# Interface mutations in a minibinder against anaerobic ribonucleoside-triphosphate reductase-activating protein

The target was a bacterial anaerobic ribonucleoside-triphosphate reductase-activating protein.

Target sequence: MYIDRILYPIYTLGPGSRVVIWTKGCSKRCKNCSNPELWNINKSKNRDVKSLFQIILNISKENHIDGITFTGGDPLEQFNELIEFVGLLKNITNDILVYTGDYFKDLGKDIQKEIKKNIPVLIDGPYIDELNFKDVKLRGSKNQNIIYFNKKLRHTYKQYMSKDRMIQNVIMRRKLISVGIHNK

Starting binder, the first template: MSEDDLRITLPAGEKPPVLDDDEPEVVRADQREERLTPERRRRAVRRFRELGGKRPKVTIDLDDL

Structure prediction before any mutation:
């Protein structure tokens, strides 16, 4: 599985203290893509899913994790590895959020079935800069949908989304990384 | 992870305290990244500490491993 970055704790891409995992690889090449640097995987190392799980498990042994967020390129473009990884991560938390640039309704029926079975919360749809409004929470743009396959998470997410958009600014060596849903 | 690595959470409309001289970047929905010169990094660390910035617990770029 091609992964760019793992950050913990993040509070600005879902409720509570979260591990956020940025995947590499996106075929969409969106004009105003949030992570255009993640489109190219030519220099990336393919990582074993069990080895990636061990990283998250080690974090969980010393730290409280309320949830996990998958974003970056498009996590669904590595679908089989993503489903395996989510299956392991459910031993750590029941709150796993996955972003995708595809609409759920447009996915194949077999893919929809596996998502319903394995992914607790999906945010679907492409980022559209013209639809980026401050009152659209947890999403970059109004066209994106939040789909609760674990309905027990709905209240926690609604409570989180009642608050204004926040950005977490992280100094990491010689990088400044601003994490969250940015205003236009 | 460096001991001087810091995080601070601000309202989405607020500019990061290290970017007071910067030009507007292209807006990204979930992440922005900027490279810091050593001088800008020292200034950013000082200002984040003054604002009550906390240490990150895990920061991993997988291609840097």
């Amino acid at each position: 599985m091609y992964i760019d970055r793992i950050l913990y704790p993040i509070y600005t891409l879902g409720p509570g203290s979260r591990v956020v995992i940025w995947t590499k690889g996106c075929s969409k090449r969106c004009k105003n893509c949030s992570n255009p640097e993640l489109w190219n995987i030519n220099k990336s190392k393919n990582r074993d899913v069990k080895s990636l799980f061990q990283i998250i498990l080690n974090i969980s042994k010393e730290n409280h994790i309320d949830g996990i967020t998958f974003t970056g390129g498009d996590p669904l473009e590595q679908f089989n590895e993503l489903i395996e990884f989510v299956g392991l991560l459910k031993n750590i938390t029941n709150d796993i959020l996955v972003y995708t640039g595809d609409y759920f309704k447009d996915l194949g029926k077999d893919i929809q079935k596996e998502i319903k079975k394995n992914i607790p919360v999906l945010i679907d749809g492409p980022y559209i800069d013209e639809l980026n409004f401050k009152d659209v929470k947890l999403r970059g743009s109004k066209n994106q949908n939040i789909i609760y396959f674990n309905k027990k998470l709905r209240h926690t997410y609604k409570q989180y989304m009642s608050k204004d958009r926040m950005i977490q600014n992280v100094i990491m060596r010689r990088k400044l990384i601003s994490v969250g849903i940015h205003n236009k | 992870m460096s001991e001087d690595d810091l995080r601070i959470t601000l309202p989405a409309g607020e500019k990061p305290p290290v970017l007071d001289d910067d030009e507007p970047e292209v807006v990204r929905a979930d992440q922005r990244e900027e490279r810091l010169t050593p001088e800008r990094r020292r200034r950013a660390v000082r200002r984040f500490r003054e604002l009550g910035g906390k240490r990150p617990k895990v920061t991993i770029d997988l291609d840097d491993l």

All structures and changes in binding were computed rather than measured.

## The binder's second and third strands and nearby loops

The first mutant combined Glu33→Tyr and Thr59→Ser in the binder, and computed binding went down. In the template, Glu33 on the second strand formed a salt bridge with target Arg5 and lay against target Lys175, while Thr59 on the third strand met target Leu7 and Met172. The mutant could not be placed reliably, leaving its contacts unknown.

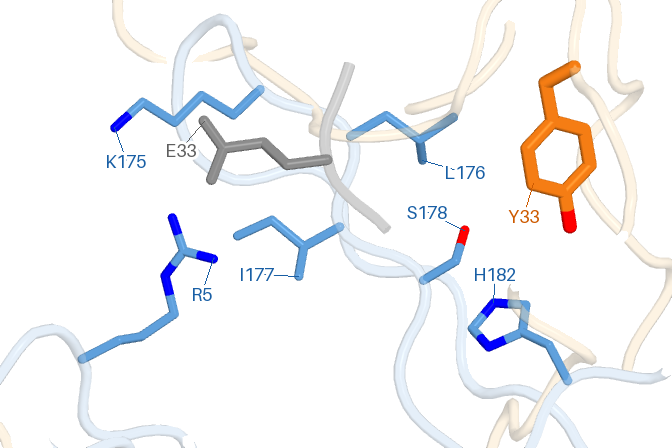
Glu33→Tyr overlaid on the template's pose near target Arg5 and Lys175, with the old side chain gray, the new one orange and target residues blue. Dashes in these pictures mark polar contacts in a single prediction; the text goes by what most predictions agree on, which may be fewer bonds.

Leu36→Ala, Pro38→Ile and Asp61→Ser were together disfavored by the calculation. Binder loop residue Leu36 had rested against target Arg174, Lys175 and Leu176, and Asp61 had paired with that lysine; Pro38 had no steady partner. No dependable pose emerged, but the shorter side chains at 36 and 61 may have sacrificed packing and charge pairing.

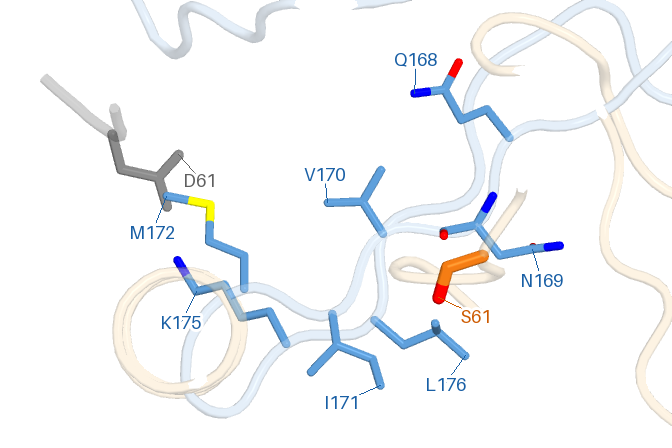
Asp61→Ser overlaid on the template's pose near target Met172 and Lys175.

Pairing Glu33→Tyr with Glu34→Leu was predicted to be damaging. Binder Glu34 had bonded to target Leu176 backbone to backbone, which leucine could in principle also do. With the mutant's placement uncertain, the contacts did not explain the loss.

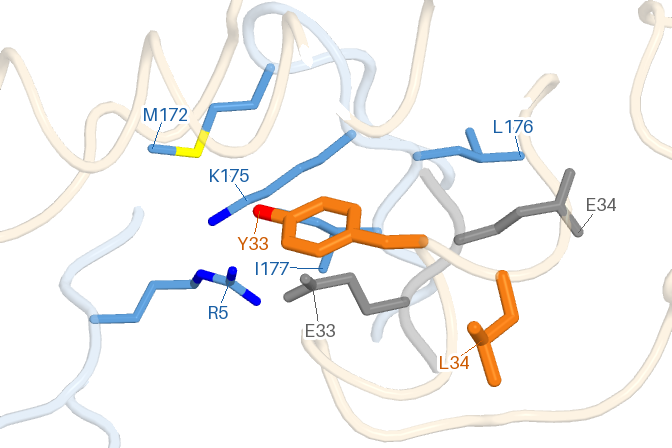
Glu33→Tyr and Glu34→Leu overlaid on the template's pose near target Arg5, Lys175 and Leu176.

Arg28→Ile with Glu33→Arg was expected to hurt binding. Binder loop residue Arg28 had only grazed target Asn32, Ser34 and His182. Arginine at 33 would bring a positive charge near target Arg5 and Lys175, so repulsion was plausible, although no reliable pose confirmed it.

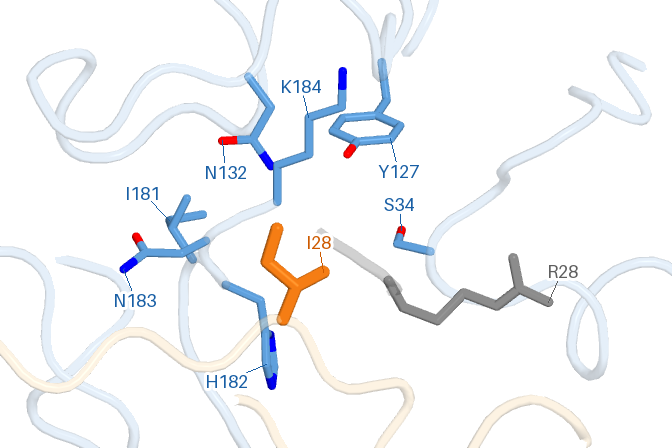
Arg28→Ile overlaid on the template's pose near target Ser34 and His182.

The loop mutations Ala12→Pro, Val26→Pro and Arg32→Glu lowered computed binding. Binder Ala12 and Arg32 had made backbone hydrogen bonds with target Arg165 and Ser178, respectively, whereas Val26 had no lasting contact. Proline lacks an amide hydrogen and restricts the backbone, so it may have disturbed these loops, but the mutant's pose was unresolved.

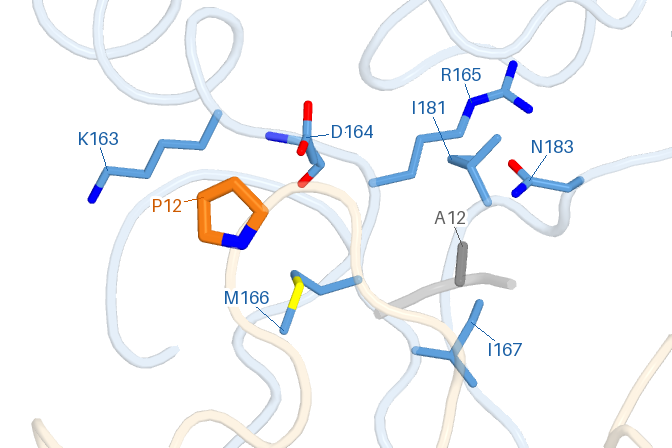
Ala12→Pro overlaid on the template's pose near target Arg165 and Ile167.

Pro56→Ile with Leu65→Phe was predicted to be tolerated, with essentially no change. Just before the third strand, binder Ile56 settled against target Tyr8, Pro9 and Val170, a patch the proline had merely brushed. Phe65, like the leucine, hardly reached target Arg47. Elsewhere, binder Asp64 gained a salt bridge with target Arg173, while binder Asp5, Arg7 and Arg32 lost some packing. Gains and losses may have cancelled, and the starting design remained the template.

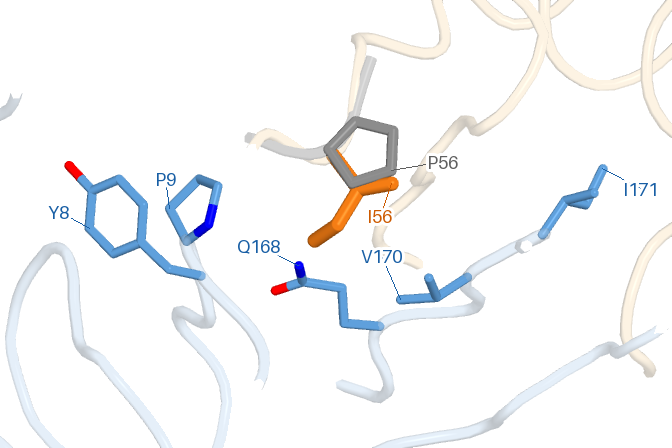
Pro56→Ile beside target Tyr8, Pro9 and Val170.

## The binder's helix and strands along target residues 166–176

Computed binding fell with Glu33→Asp and Phe48→Met. On the binder's helix, Phe48 had covered target Asn169 and Ile171. Methionine replaced its flat ring with a flexible chain, while aspartate kept the charge at 33 but shortened its reach. No trustworthy pose was obtained, and either mutation could have been responsible.

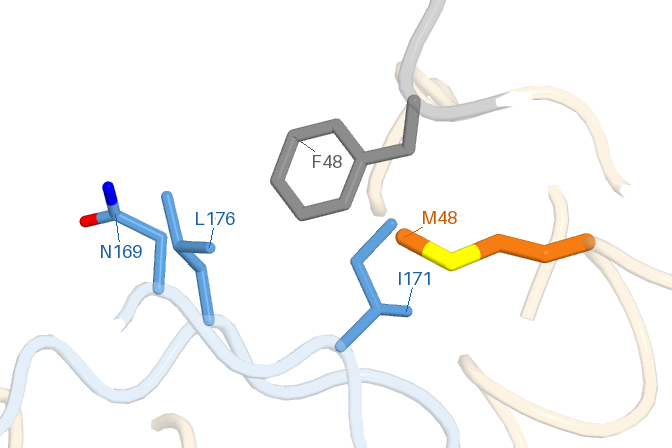
Phe48→Met overlaid on the template's pose near target Asn169, Ile171 and Leu176.

Phe48→Leu with Leu65→Ile was also disfavored. The new contacts could not be established, but the binder's terminal Leu65 had made only glancing contact. Together with the methionine mutant, this suggested that the surface around target Ile171 suited an aromatic ring, although position 48 was never changed alone.

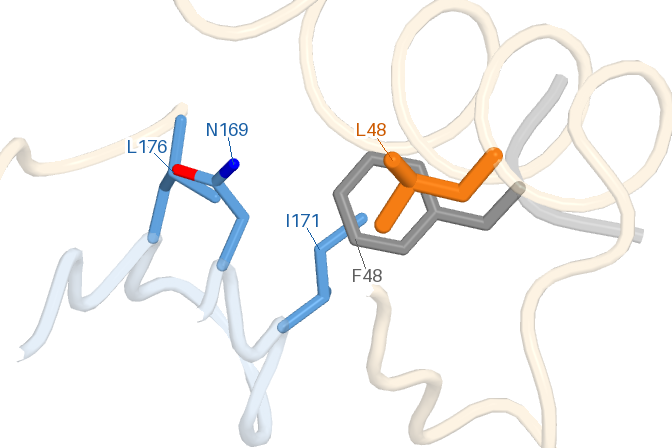
Phe48→Leu beside target Asn169, Ile171 and Leu176.

Arg7→Glu, Arg32→Phe and Arg41→Lys were jointly predicted to be damaging. On the binder's first strand, Arg7 had lain across target Pro9, Gln168 and Val170, and on its helix Arg41 had hydrogen-bonded to the backbone of target Arg173. The pose was uncertain, but glutamate may have suited that largely nonpolar patch poorly, and lysine may not have reproduced the bond.

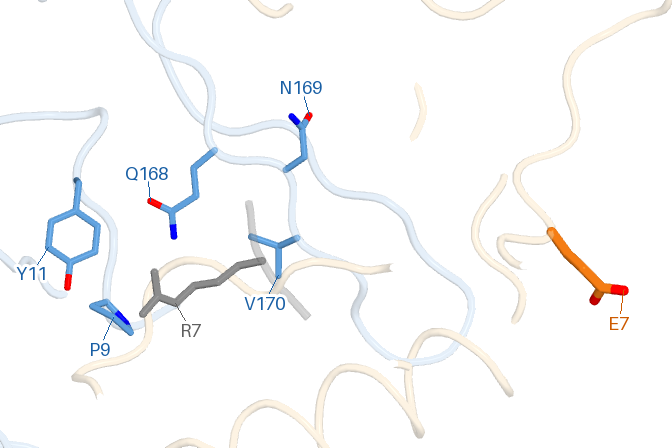
Arg7→Glu overlaid on the template's pose near target Pro9, Gln168 and Val170.

With Arg41→Tyr and Asp63→Gln, computed binding went down. Asp63, in the binder's tail, had formed a salt bridge with target Lys24 while sitting near the like-charged target Asp4. Neutral glutamine would remove both attraction and repulsion, and tyrosine might miss the backbone bond made by Arg41. No reliable structure was available to weigh these effects.

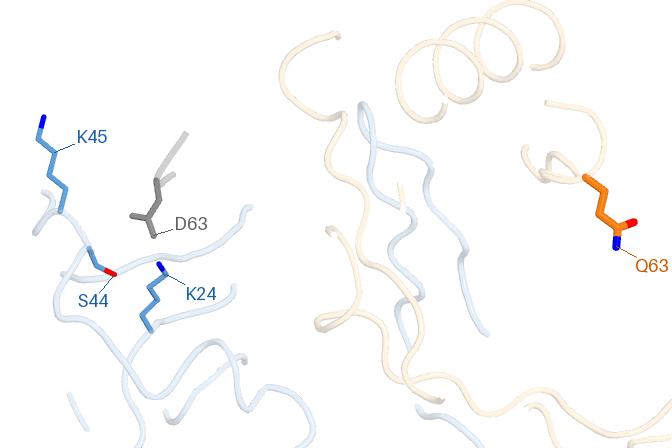
Asp63→Gln overlaid on the template's pose near target Lys24, Ser44 and Lys45.

The first-strand mutant Leu6→Val, Arg7→Trp and Ile8→Gln was expected to hurt binding. Binder Leu6 and Ile8 had paired through their backbones with target Ile171 and Asn169. Losing the strand-favoring isoleucine might have loosened this pairing, but the mutant had no dependable pose and no single mutation could be blamed.

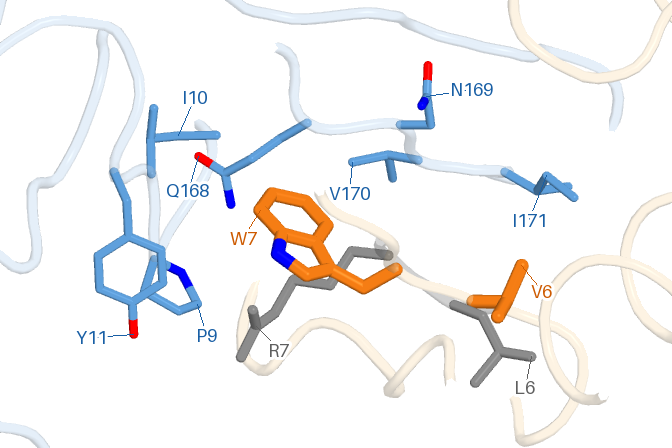
Arg7→Trp and Leu6→Val beside target Tyr11, Val170 and Ile171.

Thr9→Ser, Val58→Ala and Ile60→Met reduced computed binding. Binder Thr9 had touched target Met166. On the third strand, Val58 and Ile60 had backbone bonds to target Tyr8 and Ile6, and Val58 also nestled against target Tyr8 and Ile59. Each mutation removed a β-branched side chain, possibly weakening the strands, though the resulting contacts were undetermined.

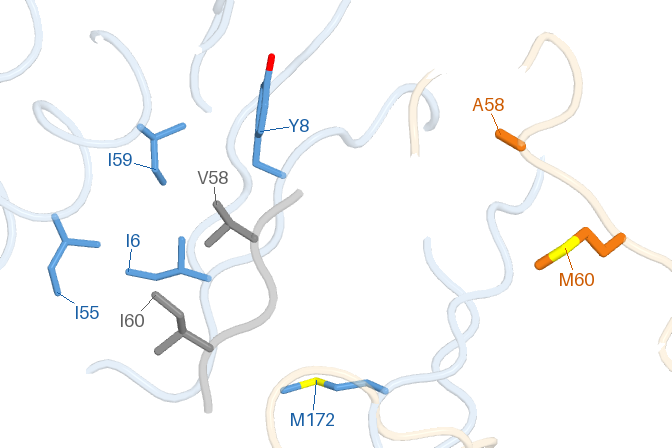
Val58→Ala and Ile60→Met overlaid on the template's pose near target Ile6, Tyr8 and Ile59.

In the helix, Arg41→Leu with Ala44→Glu was disfavored by the calculation. Both original residues had leaned on target Ile171. A leucine side chain cannot hydrogen-bond to target Arg173, and glutamate would put a charge beside a hydrophobic contact. Without a settled pose, both explanations remained tentative.

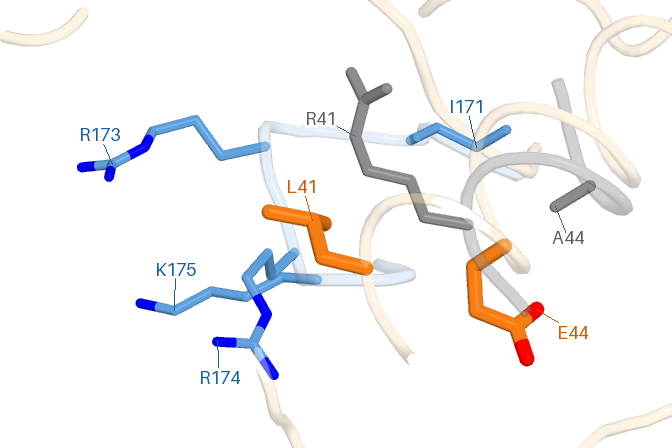
Arg41→Leu and Ala44→Glu overlaid on the template's pose near target Ile171 and Arg173.

With Arg7→Trp, Glu34→Leu and Thr59→Ser, computed binding went up sharply, and this mutant became the template. Binder Trp7 kept the contacts with target Gln168 and Val170 and reached Tyr11 in place of Pro9. Leu34 retained the backbone bond to target Leu176, and Ser59 still touched target Met172 but no longer Leu7. Binder Phe48 gained contact with target Leu176, while Val58 lost its packing against target Tyr8.

A broad indole ring meeting the target's tyrosine was a plausible source of the gain. However, each of these mutations had already appeared in a disfavored combination, so none could be credited alone.

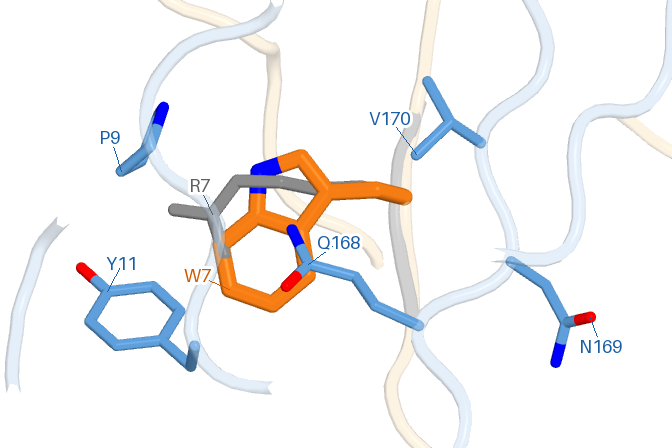
Arg7→Trp beside target Pro9, Tyr11, Gln168 and Val170.

## The binder's first and second strands and their flanking residues

On the new template, Ala12→Leu, Leu34→Arg and Ala44→Pro were predicted to be severely damaging. Binder Ala12 had fitted against target Arg165 and Ile167, with backbone bonds to target Arg165 and Asn183. Leucine may have crowded that site, and proline may have broken the helix over target Ile171. The mutant could not be positioned reliably, and the role of Arg34 was unclear.

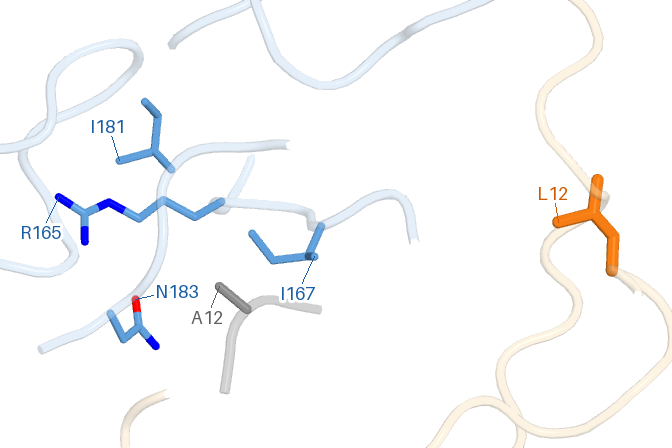
Ala12→Leu overlaid on the template's pose near target Arg165, Ile167 and Asn183.

Trp7→Val, Gln31→Glu and Leu34→Val lowered computed binding. Binder Val7 still met target Gln168 and Val170 but fell short of Tyr11, consistent with a benefit from the larger ring. Loop residue Gln31 had hydrogen-bonded to target Arg5 and Ser34 and touched target Trp22 and Ile177, whereas Glu31 only skimmed target Ser178 and His182. Neighboring binder Asp30 lost its bonds to target Thr71 and Gly180, while Val34 kept the backbone pairing. Either the smaller residue at 7 or the altered loop could have caused the decline.

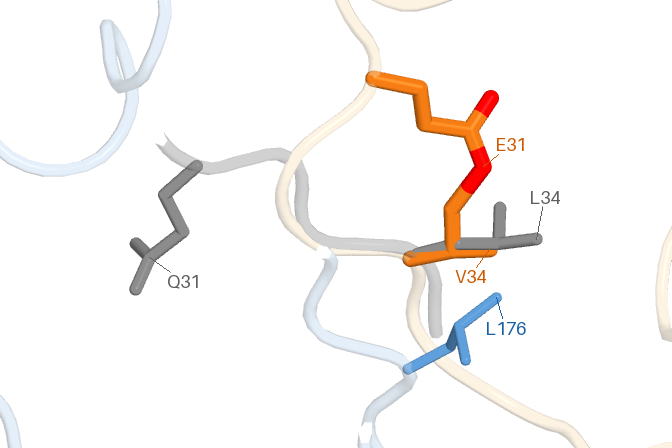
Gln31→Glu and Leu34→Val with target Leu176, the template being overlaid on the mutant's pose.

Leu6→Phe with Leu36→Ile was strongly disfavored. These binder positions kept their backbone bonds to target Ile171 and Arg174, and the only contact lost was between residue 36 and target Leu176. That modest difference did not readily explain so large a drop.

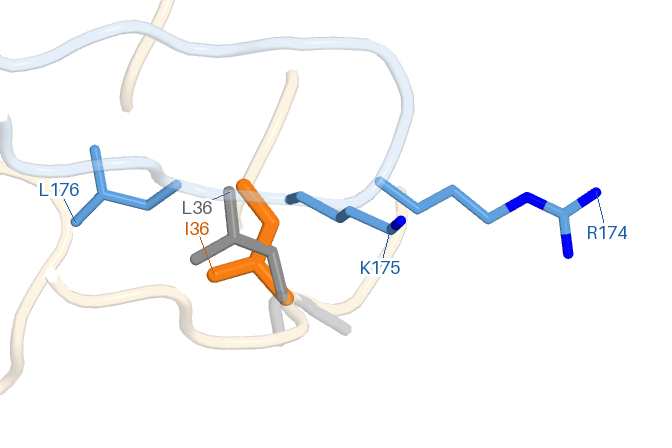
Leu36→Ile beside target Arg174, Lys175 and Leu176.

Glu33→Tyr with Arg40→Gln was predicted to be highly advantageous, and both mutations were kept. In the template, binder Glu33 had formed salt bridges with target Arg5 and Lys175. Tyr33 gave these up, stayed against target Lys175 and Ile177, and added target Glu37. Helix position 40 had no steady target contact before or after. Binder Leu36 and Asp63 gained backbone bonds to target Arg174 and Asp4, and Val58 regained its packing against target Tyr8, while Ala29 and Asp30 lost contacts.

Aromatic packing may have compensated for the lost charge pairs, but a contribution from Gln40 could not be excluded. Tyr33 had also appeared in two disfavored mutants of the starting design, so any benefit apparently depended on the surrounding sequence.

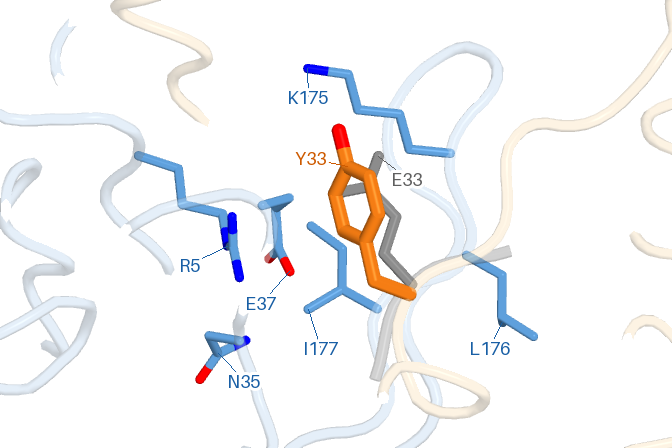
Glu33→Tyr beside target Arg5, Glu37, Lys175 and Ile177.

## The whole interface

The best design carried Arg7→Trp, Glu33→Tyr, Glu34→Leu, Arg40→Gln and Thr59→Ser. Its computed binding was far above that of the starting design, and its interface was predicted with confidence.

Final sequence: MSEDDLWITLPAGEKPPVLDDDEPEVVRADQRYLRLTPEQRRRAVRRFRELGGKRPKVSIDLDDL

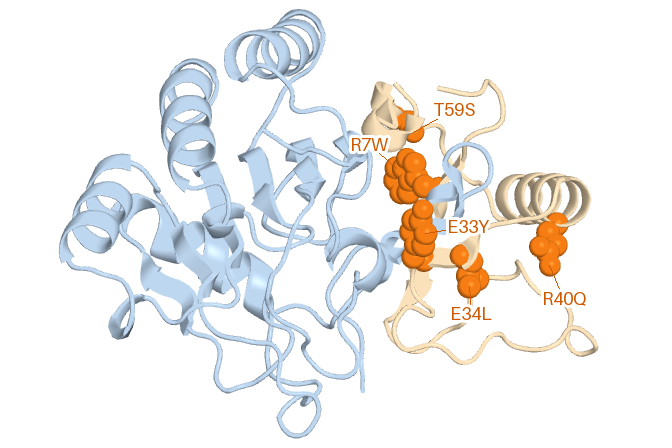
The final complex, with the target pale blue, the binder pale orange and side chains that differ from the start as orange spheres.

The predictions favored a binder that paired its backbone with the target's strands and adjoining loops. Binder residues 6, 8, 10 and 12 bonded along target Arg165 to Ile171, residues 34 and 36 to target Leu176 and Arg174, and residues 57, 58, 60, 62 and 63 along target Asp4 to Tyr8.

Side-chain preferences were less certain, because every mutant combined several mutations. The calculation favored tryptophan at 7 against target Tyr11 and Val170 and, in that background, tyrosine at 33 against target Lys175 and Ile177. It also favored retaining the binder's aromatic Phe48 over target Ile171, hydrophobic Leu36 and Val58, and Arg41 as a donor to the backbone of target Arg173. Acidic residues at 61, 63 and 64 complemented target Lys175, Lys24 and Arg173.

The predictions argued against combinations that put proline or larger side chains at binder Ala12 or Ala44, removed β-branching at 8, 9, 58 and 60, or placed a negative charge at 7 or a positive one at 33. Even the conservative pair Leu6→Phe and Leu36→Ile was expected to hurt greatly, so preserving backbone bonds and hydrophobic character was not sufficient in itself.